# Side-chain replacements in a minibinder against an Ohr peroxiredoxin

A cysteine sat among the small helical residues of this site, with a proline and a tyrosine nearby. The target was an Ohr family peroxiredoxin from Pseudomonadota, one of a group of enzymes that reduce organic hydroperoxides.

Target sequence: FLDVKLPQPHPAAENLFAAAWSACYIGAIQLAAGQRKVKLASEPEVDAEIDLNQAGGAFFLSARLNVRVPGVEREVAQQLIEAAHGICPYSTAVHGNIDVMTTLV

Starting minibinder, 91 residues: SSSSSSDEEKKIAKIWAKALFAMIKAYAELSGDIDEDELEKIKKELEKLAKKNPKGVAKVSLKALIYVLNGKAKDYKEFLKYIKKLIKKYS

Nothing here was measured: the structures were predicted, and each effect on binding was a computational judgment of the modelled interface.

The binder's first helix lay across the target's Leu16, Ala20, Cys24, Gly27, Leu31, Pro89 and Tyr90, while its third helix met Ala13, Leu16, Phe17 and Tyr90. At each step, a script made replacements in the baseline, the best binder so far.

## Step 1: serine 61 to lysine, leucine 69 to valine

In the binder's third helix, Ser61 grazed the target's Tyr90 and Leu69 rested against its Phe17. The double variant was predicted to bind far less avidly than the baseline. No reliable pose emerged, so neither replacement could be singled out, and both were dropped.

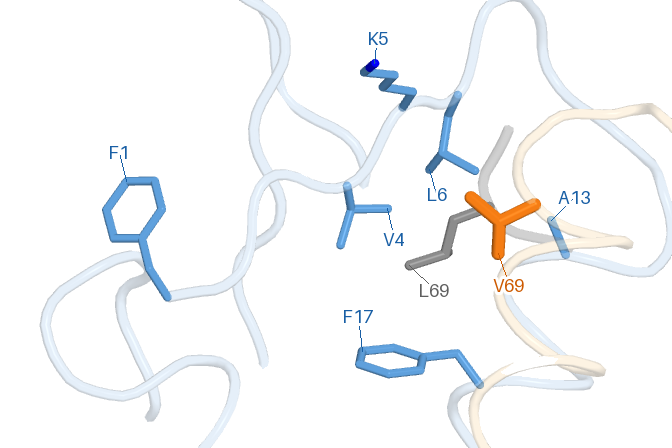
Leucine 69 to valine near the target's Ala13 and Phe17, with the old side chain gray, the new one orange and target residues blue. The close-ups each come from a single predicted structure, whose polar contacts are dashed; the text counts only contacts that most of the models share.

## Step 2: methionine 23 to alanine, aspartate 75 to glutamate

The binder's Met23, in the first helix, lay against the target's Leu16 and Ala20; Asp75, in a loop, had no lasting partner. With both replacements introduced, predicted binding weakened, and they were discarded. The alanine only brushed the target's Leu16, Ala19 and Ala20, and the glutamate found no partner. Lost hydrophobic packing was the likelier cause, although it was not tested alone.

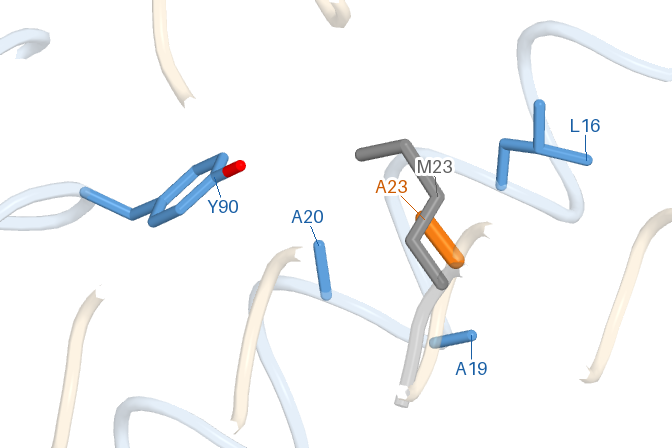
Methionine 23 to alanine beside the target's Leu16, Ala19 and Ala20.

## Step 3: isoleucine 15 to leucine

The binder's Ile15, in the first helix, touched the target's Cys24, Gly27, Leu31 and Pro89. Once leucine was in the sequence, predicted affinity was higher, and this design became the baseline. Leu15 exchanged Cys24 for the target's Ala28, and the binder's Ala19 also left Cys24. Leucine branches one carbon farther from the backbone, which probably fitted the shallow surface over Gly27 and Ala28 better.

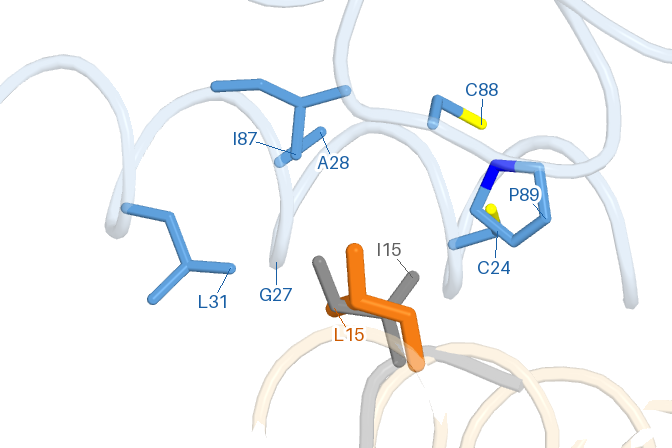
Isoleucine 15 to leucine among the target's Cys24, Gly27, Ala28, Leu31 and Pro89.

## Step 4: leucine 15 to asparagine, tyrosine 27 to arginine

The binder's Leu15 covered the target's Gly27, Ala28, Leu31 and Pro89, while Tyr27, farther along the helix, leaned on its Leu16. This variant was expected to bind much less avidly and was set aside. It could not be placed with confidence. Both replacements brought strongly polar groups to nonpolar surfaces, so either might have been responsible.

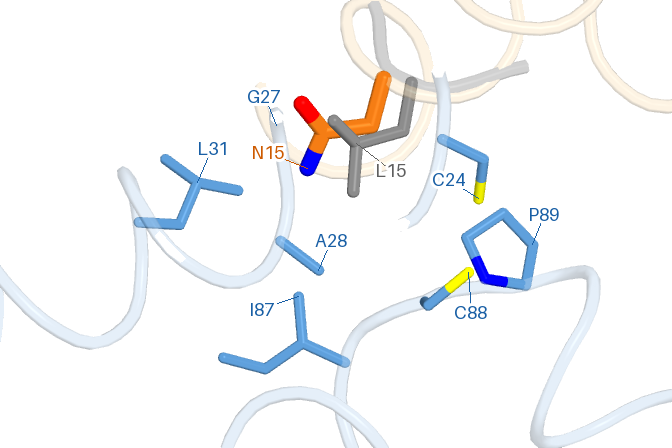
Leucine 15 to asparagine, laid onto the earlier design's pose, near the target's Gly27, Ala28 and Pro89.

## Step 5: leucine 15 to phenylalanine

The binder's Leu15 again started against the target's Gly27, Ala28, Leu31 and Pro89. When phenylalanine was introduced, modelled binding weakened sharply, so leucine stayed. The ring kept all those partners and added the target's Ile87. The contacts did not explain the loss, though a broad, rigid ring may have fitted poorly.

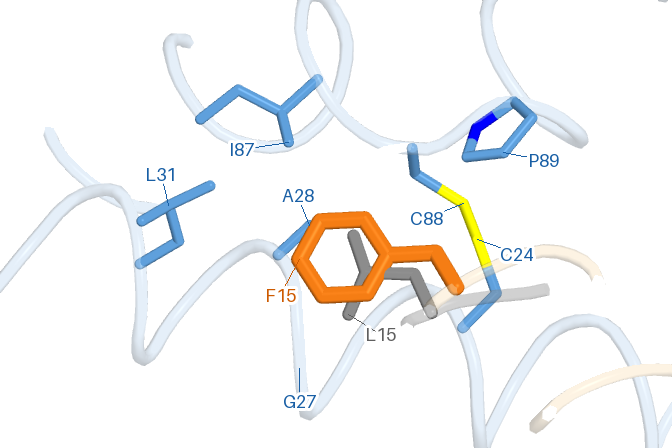
Leucine 15 to phenylalanine among the target's Gly27, Ala28, Leu31, Ile87 and Pro89.

## Step 6: tryptophan 16 to aspartate, alanine 22 to isoleucine

In the binder's first helix, Trp16 pressed on the target's Pro89 and Tyr90, and Ala22 skimmed its Ala19, Ala20 and Ala23. With this pair in place, computed affinity was far lower, and neither was kept. The aspartate retained only Pro89, the isoleucine settled on the target's Ala19 and Ala23, and the binder's Ser61 gained a hydrogen bond to Tyr90. Trading a large aromatic face for a charge was plausibly costly, but crowding by the isoleucine remained possible.

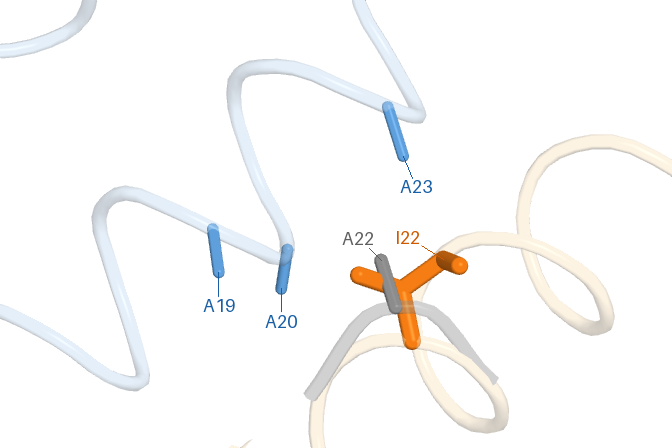
Alanine 22 to isoleucine facing the target's Ala19, Ala20 and Ala23.

## Step 7: leucine 65 to glutamine, leucine 69 to valine

From the binder's third helix, Leu65 touched the target's Phe17 and Tyr90, and Leu69 its Val4 and Phe17. The variant was predicted to bind less avidly, leaving the baseline unchanged. Gln65 kept Phe17 and hydrogen-bonded to Tyr90, while Val69 merely grazed the target's Ala13. The binder's Leu15 also picked up the target's Cys24. The new bond apparently did not repay the loss of nonpolar cover.

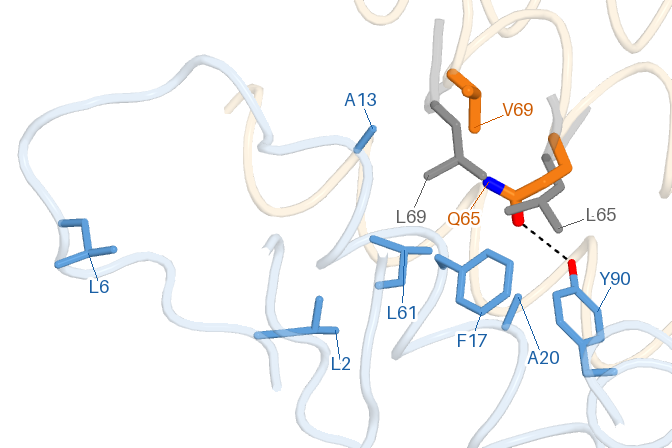
Leucine 65 to glutamine and leucine 69 to valine near the target's Ala13, Phe17 and Tyr90.

## Step 8: glutamate 8 to lysine, leucine 15 to valine

The binder's Glu8, early in the first helix, brushed the target's Gln35, and Leu15 spanned its Gly27, Ala28, Leu31 and Pro89. With both replacements introduced, predicted binding fell steeply, and they were dropped. Lys8 still only brushed Gln35, but Val15 reached just the target's Cys24 and Gly27. Valine was probably too short, although the charge reversal could have contributed.

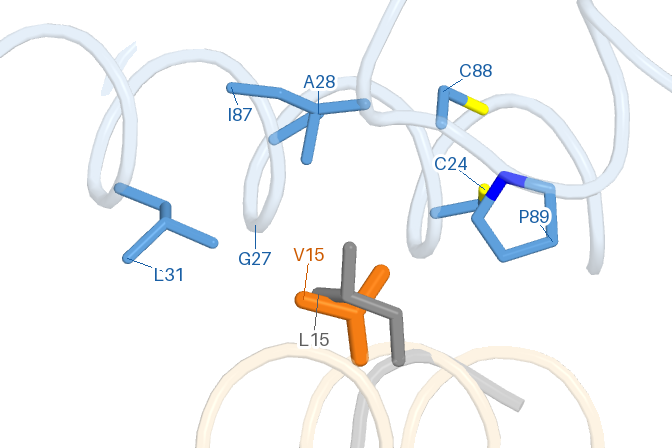
Leucine 15 to valine near the target's Cys24, Gly27, Ala28 and Pro89.

## Step 9: lysine 18 to arginine, isoleucine 66 to asparagine

The binder's Lys18, in the first helix, lay on the target's Ala23; Ile66, in the third, had no steady contact. Once both replacements were in, computed affinity was higher, and the pair entered the baseline. Arg18 lay along the target's Ala23, Ile26 and Gly27, hydrogen-bonded to the Ala23 backbone and formed a salt bridge with Glu43. Asn66 just grazed the target's Phe1. Arginine's reach and multiple hydrogen-bond donors offered the likelier explanation, though it was never tested alone.

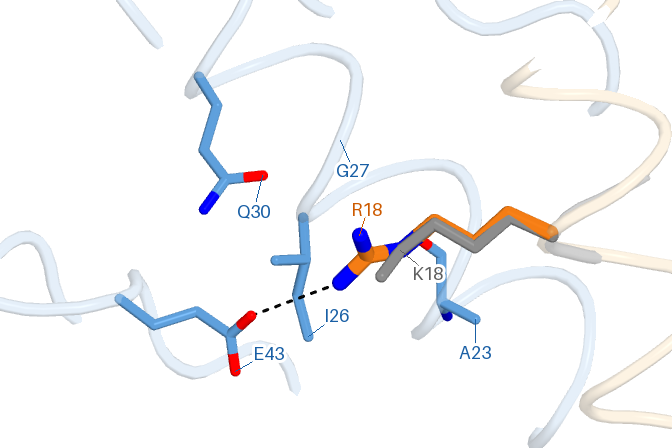
Lysine 18 to arginine beside the target's Ala23, Ile26, Gly27 and Glu43.

## Step 10: leucine 30 to methionine

The binder's Leu30, late in the first helix, touched the target's Ala12. The methionine variant was expected to bind about as well as the baseline and was not adopted. Met30 kept Ala12 and added the target's Leu16, suggesting that either nonpolar chain could serve at this edge.

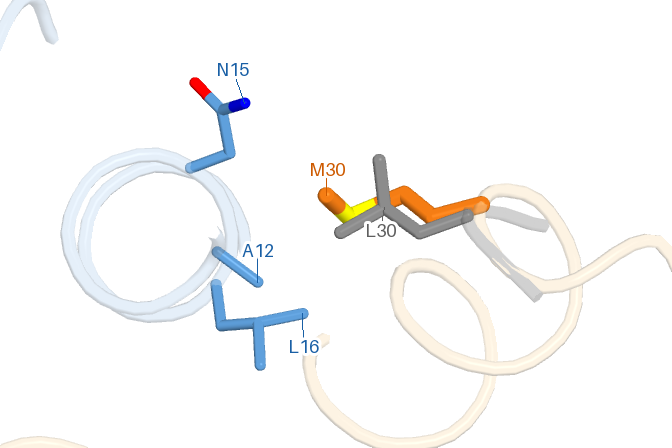
Leucine 30 to methionine near the target's Ala12 and Leu16.

## Step 11: valine 68 to leucine

The binder's Val68, in the third helix, sat against the target's Ala13 and Leu16. When leucine was introduced, modelled binding weakened, so valine stayed. Leu68 had the same partners, while the binder's Trp16 gained the target's Phe1 and its Leu69 gained Ala13. These contacts gave no clear reason; perhaps the space suited a smaller side chain.

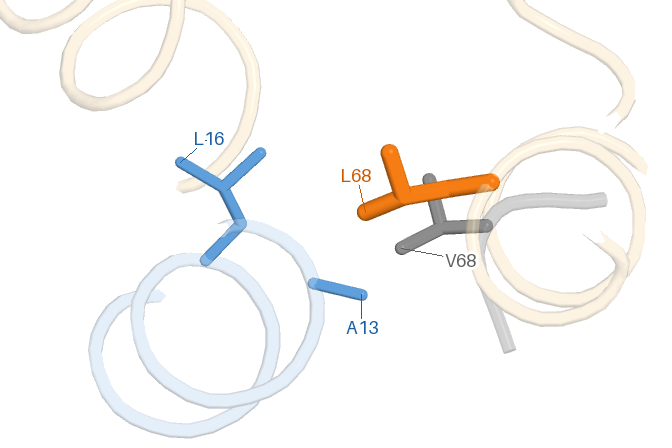
Valine 68 to leucine against the target's Ala13 and Leu16.

## Step 12: aspartate 75 to serine

The binder's loop residue Asp75 had no persistent contact with the target. With serine in the sequence, predicted affinity was essentially unchanged, and the baseline stood. Ser75 likewise found no partner, which probably explained the indifference. Elsewhere, the binder's Leu30 moved from the target's Ala12 to Leu16, and its Leu69 lost the target's Phe17.

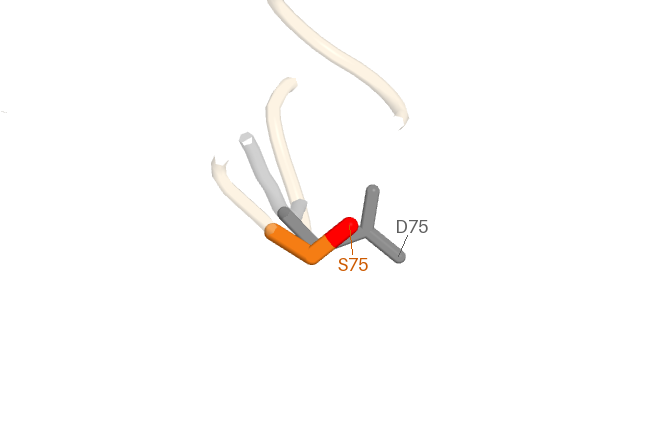
Aspartate 75 to serine, with no target residue close enough to be drawn.

## Step 13: leucine 15 to threonine

In this baseline, the binder's Leu15 rested on the target's Gly27, Ala28 and Pro89. The threonine variant was predicted to bind far less avidly and was discarded. Thr15 reached only the target's Cys24, which the binder's Ala19 now touched too. Short like valine and also polar, threonine probably left the patch poorly covered.

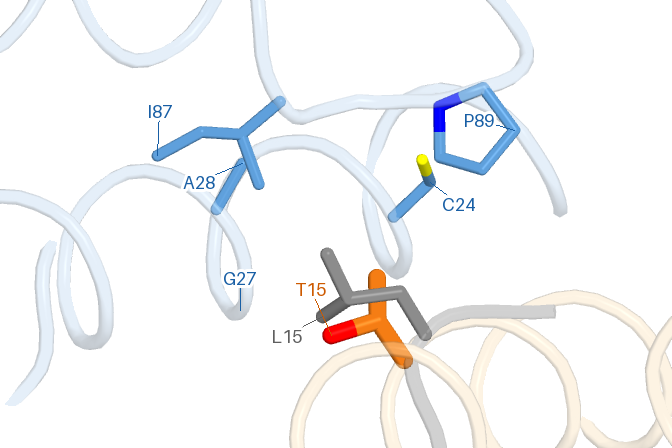
Leucine 15 to threonine near the target's Cys24, Gly27, Ala28 and Pro89.

## Step 14: tyrosine 27 to phenylalanine, asparagine 70 to aspartate

The binder's Tyr27 leaned on the target's Leu16, and Asn70, in the third helix, skimmed its Asp3 and Leu6. With both replacements introduced, computed binding stayed about the same, and neither was retained. Phe27 kept Leu16, suggesting that the hydroxyl was dispensable. Asp70 brushed the target's Gln8, and the binder's Lys74 gained packing and a backbone hydrogen bond with the target's His10.

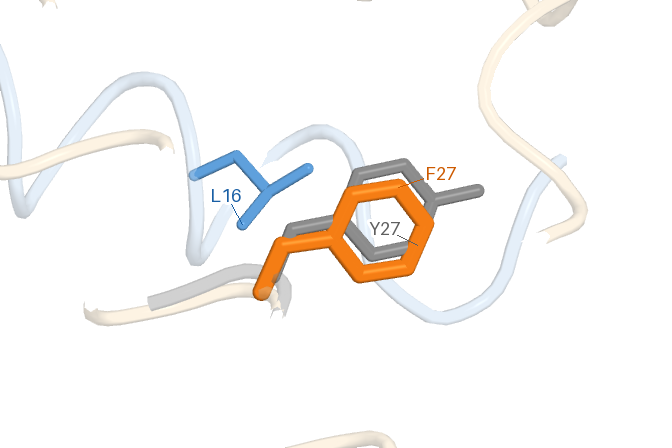
Tyrosine 27 to phenylalanine beside the target's Leu16.

## Step 15: alanine 26 to valine, leucine 69 to lysine

The binder's Ala26, in the first helix, lightly touched the target's Leu16 and Ala19, while Leu69 lay on its Leu2 and Phe17. Once both replacements were in, predicted affinity was much lower, so they were dropped. The binder shifted: Val26 met the target's Ala19, Lys69 had no stable partner, and Leu30 lost the target's Ala12. Charge beside Phe17, added bulk at position 26, or both may have displaced it.

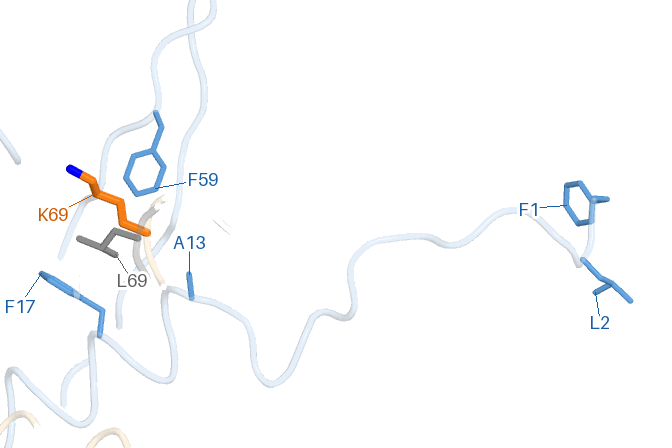
Leucine 69 to lysine near the target's Leu2, Ala13 and Phe17.

## Step 16: alanine 19 to methionine, alanine 26 to tyrosine

The binder's Ala19 nestled against the target's Ala20 and Tyr90, and Ala26 grazed its Leu16 and Ala19. This variant was expected to bind far less avidly and was set aside. It yielded no trustworthy pose. Either larger side chain might have held the first helix off the target.

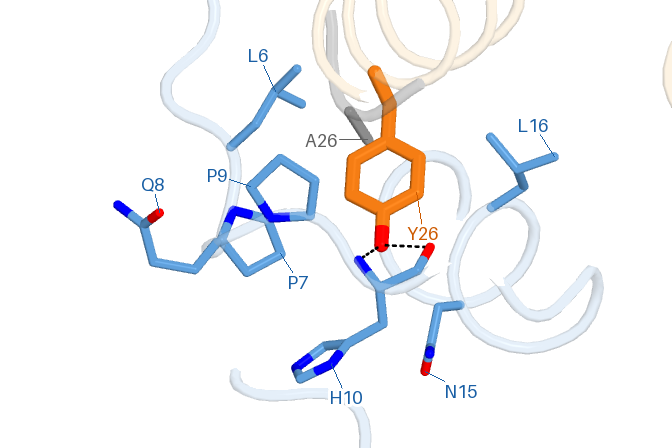
Alanine 26 to tyrosine near the target's His10, Asn15 and Leu16.

## Step 17: leucine 15 to phenylalanine, glycine 71 to serine

The binder's Leu15 covered the target's Gly27, Ala28 and Pro89, and Gly71, in a loop, brushed its His10. With both replacements introduced, modelled binding weakened greatly, and the baseline stood. Phe15 added the target's Leu31 and Ile87, but the binder's Lys11 lost Leu31. Ser71 only skimmed the target's Gln8 and His10. Since phenylalanine alone had produced a large predicted loss in step 5, it was the probable cause.

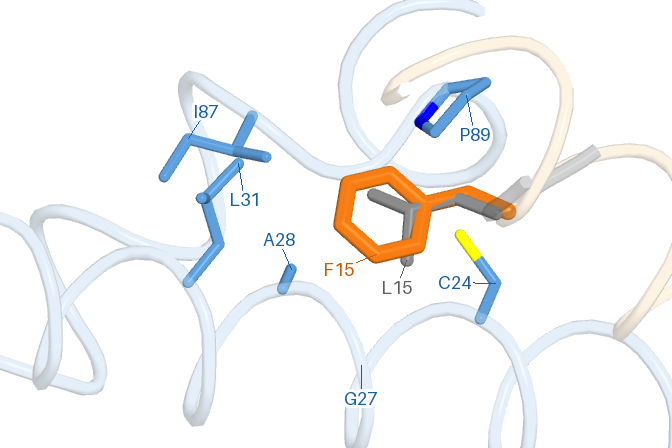
Leucine 15 to phenylalanine among the target's Gly27, Ala28, Leu31, Ile87 and Pro89.

## The final design and what the target favored

The best design came from step 9 and carried isoleucine 15 to leucine, lysine 18 to arginine and isoleucine 66 to asparagine. It was predicted to bind far better than the start, with a confidently modelled interface.

Final sequence: SSSSSSDEEKKIAKLWARALFAMIKAYAELSGDIDEDELEKIKKELEKLAKKNPKGVAKVSLKALNYVLNGKAKDYKEFLKYIKKLIKKYS

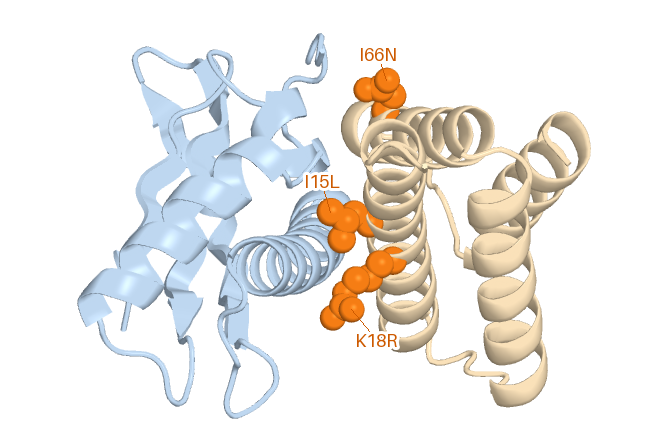
The final complex, with the target pale blue, the binder pale orange and side chains that differ from the start as orange spheres.

The predictions most clearly favored leucine at binder position 15, over the target's Gly27, Ala28 and Pro89. Isoleucine did less well there, and every variant with a shorter, polar or aromatic residue did far worse. At binder position 68, against the target's Ala13 and Leu16, they preferred valine to leucine.

On the less direct evidence of paired replacements, they favored arginine at binder position 18, within reach of the target's Ala23 backbone and Glu43. They also favored broad nonpolar cover: the binder's Trp16 on the target's Pro89 and Tyr90, Met23 on Leu16 and Ala20, and Leu65 and Leu69 around Phe17. Binder position 27 accepted either tyrosine or phenylalanine, position 30 leucine or methionine, and position 75 aspartate or serine.

The modelled results argued against charged or polar groups on the nonpolar patches, and against enlarging the binder's alanines at 19, 22 and 26, although those were only changed in pairs. Extra contacts alone did not improve predicted binding; the designs that fared best appeared to match each side chain's size and shape to the surface beneath it.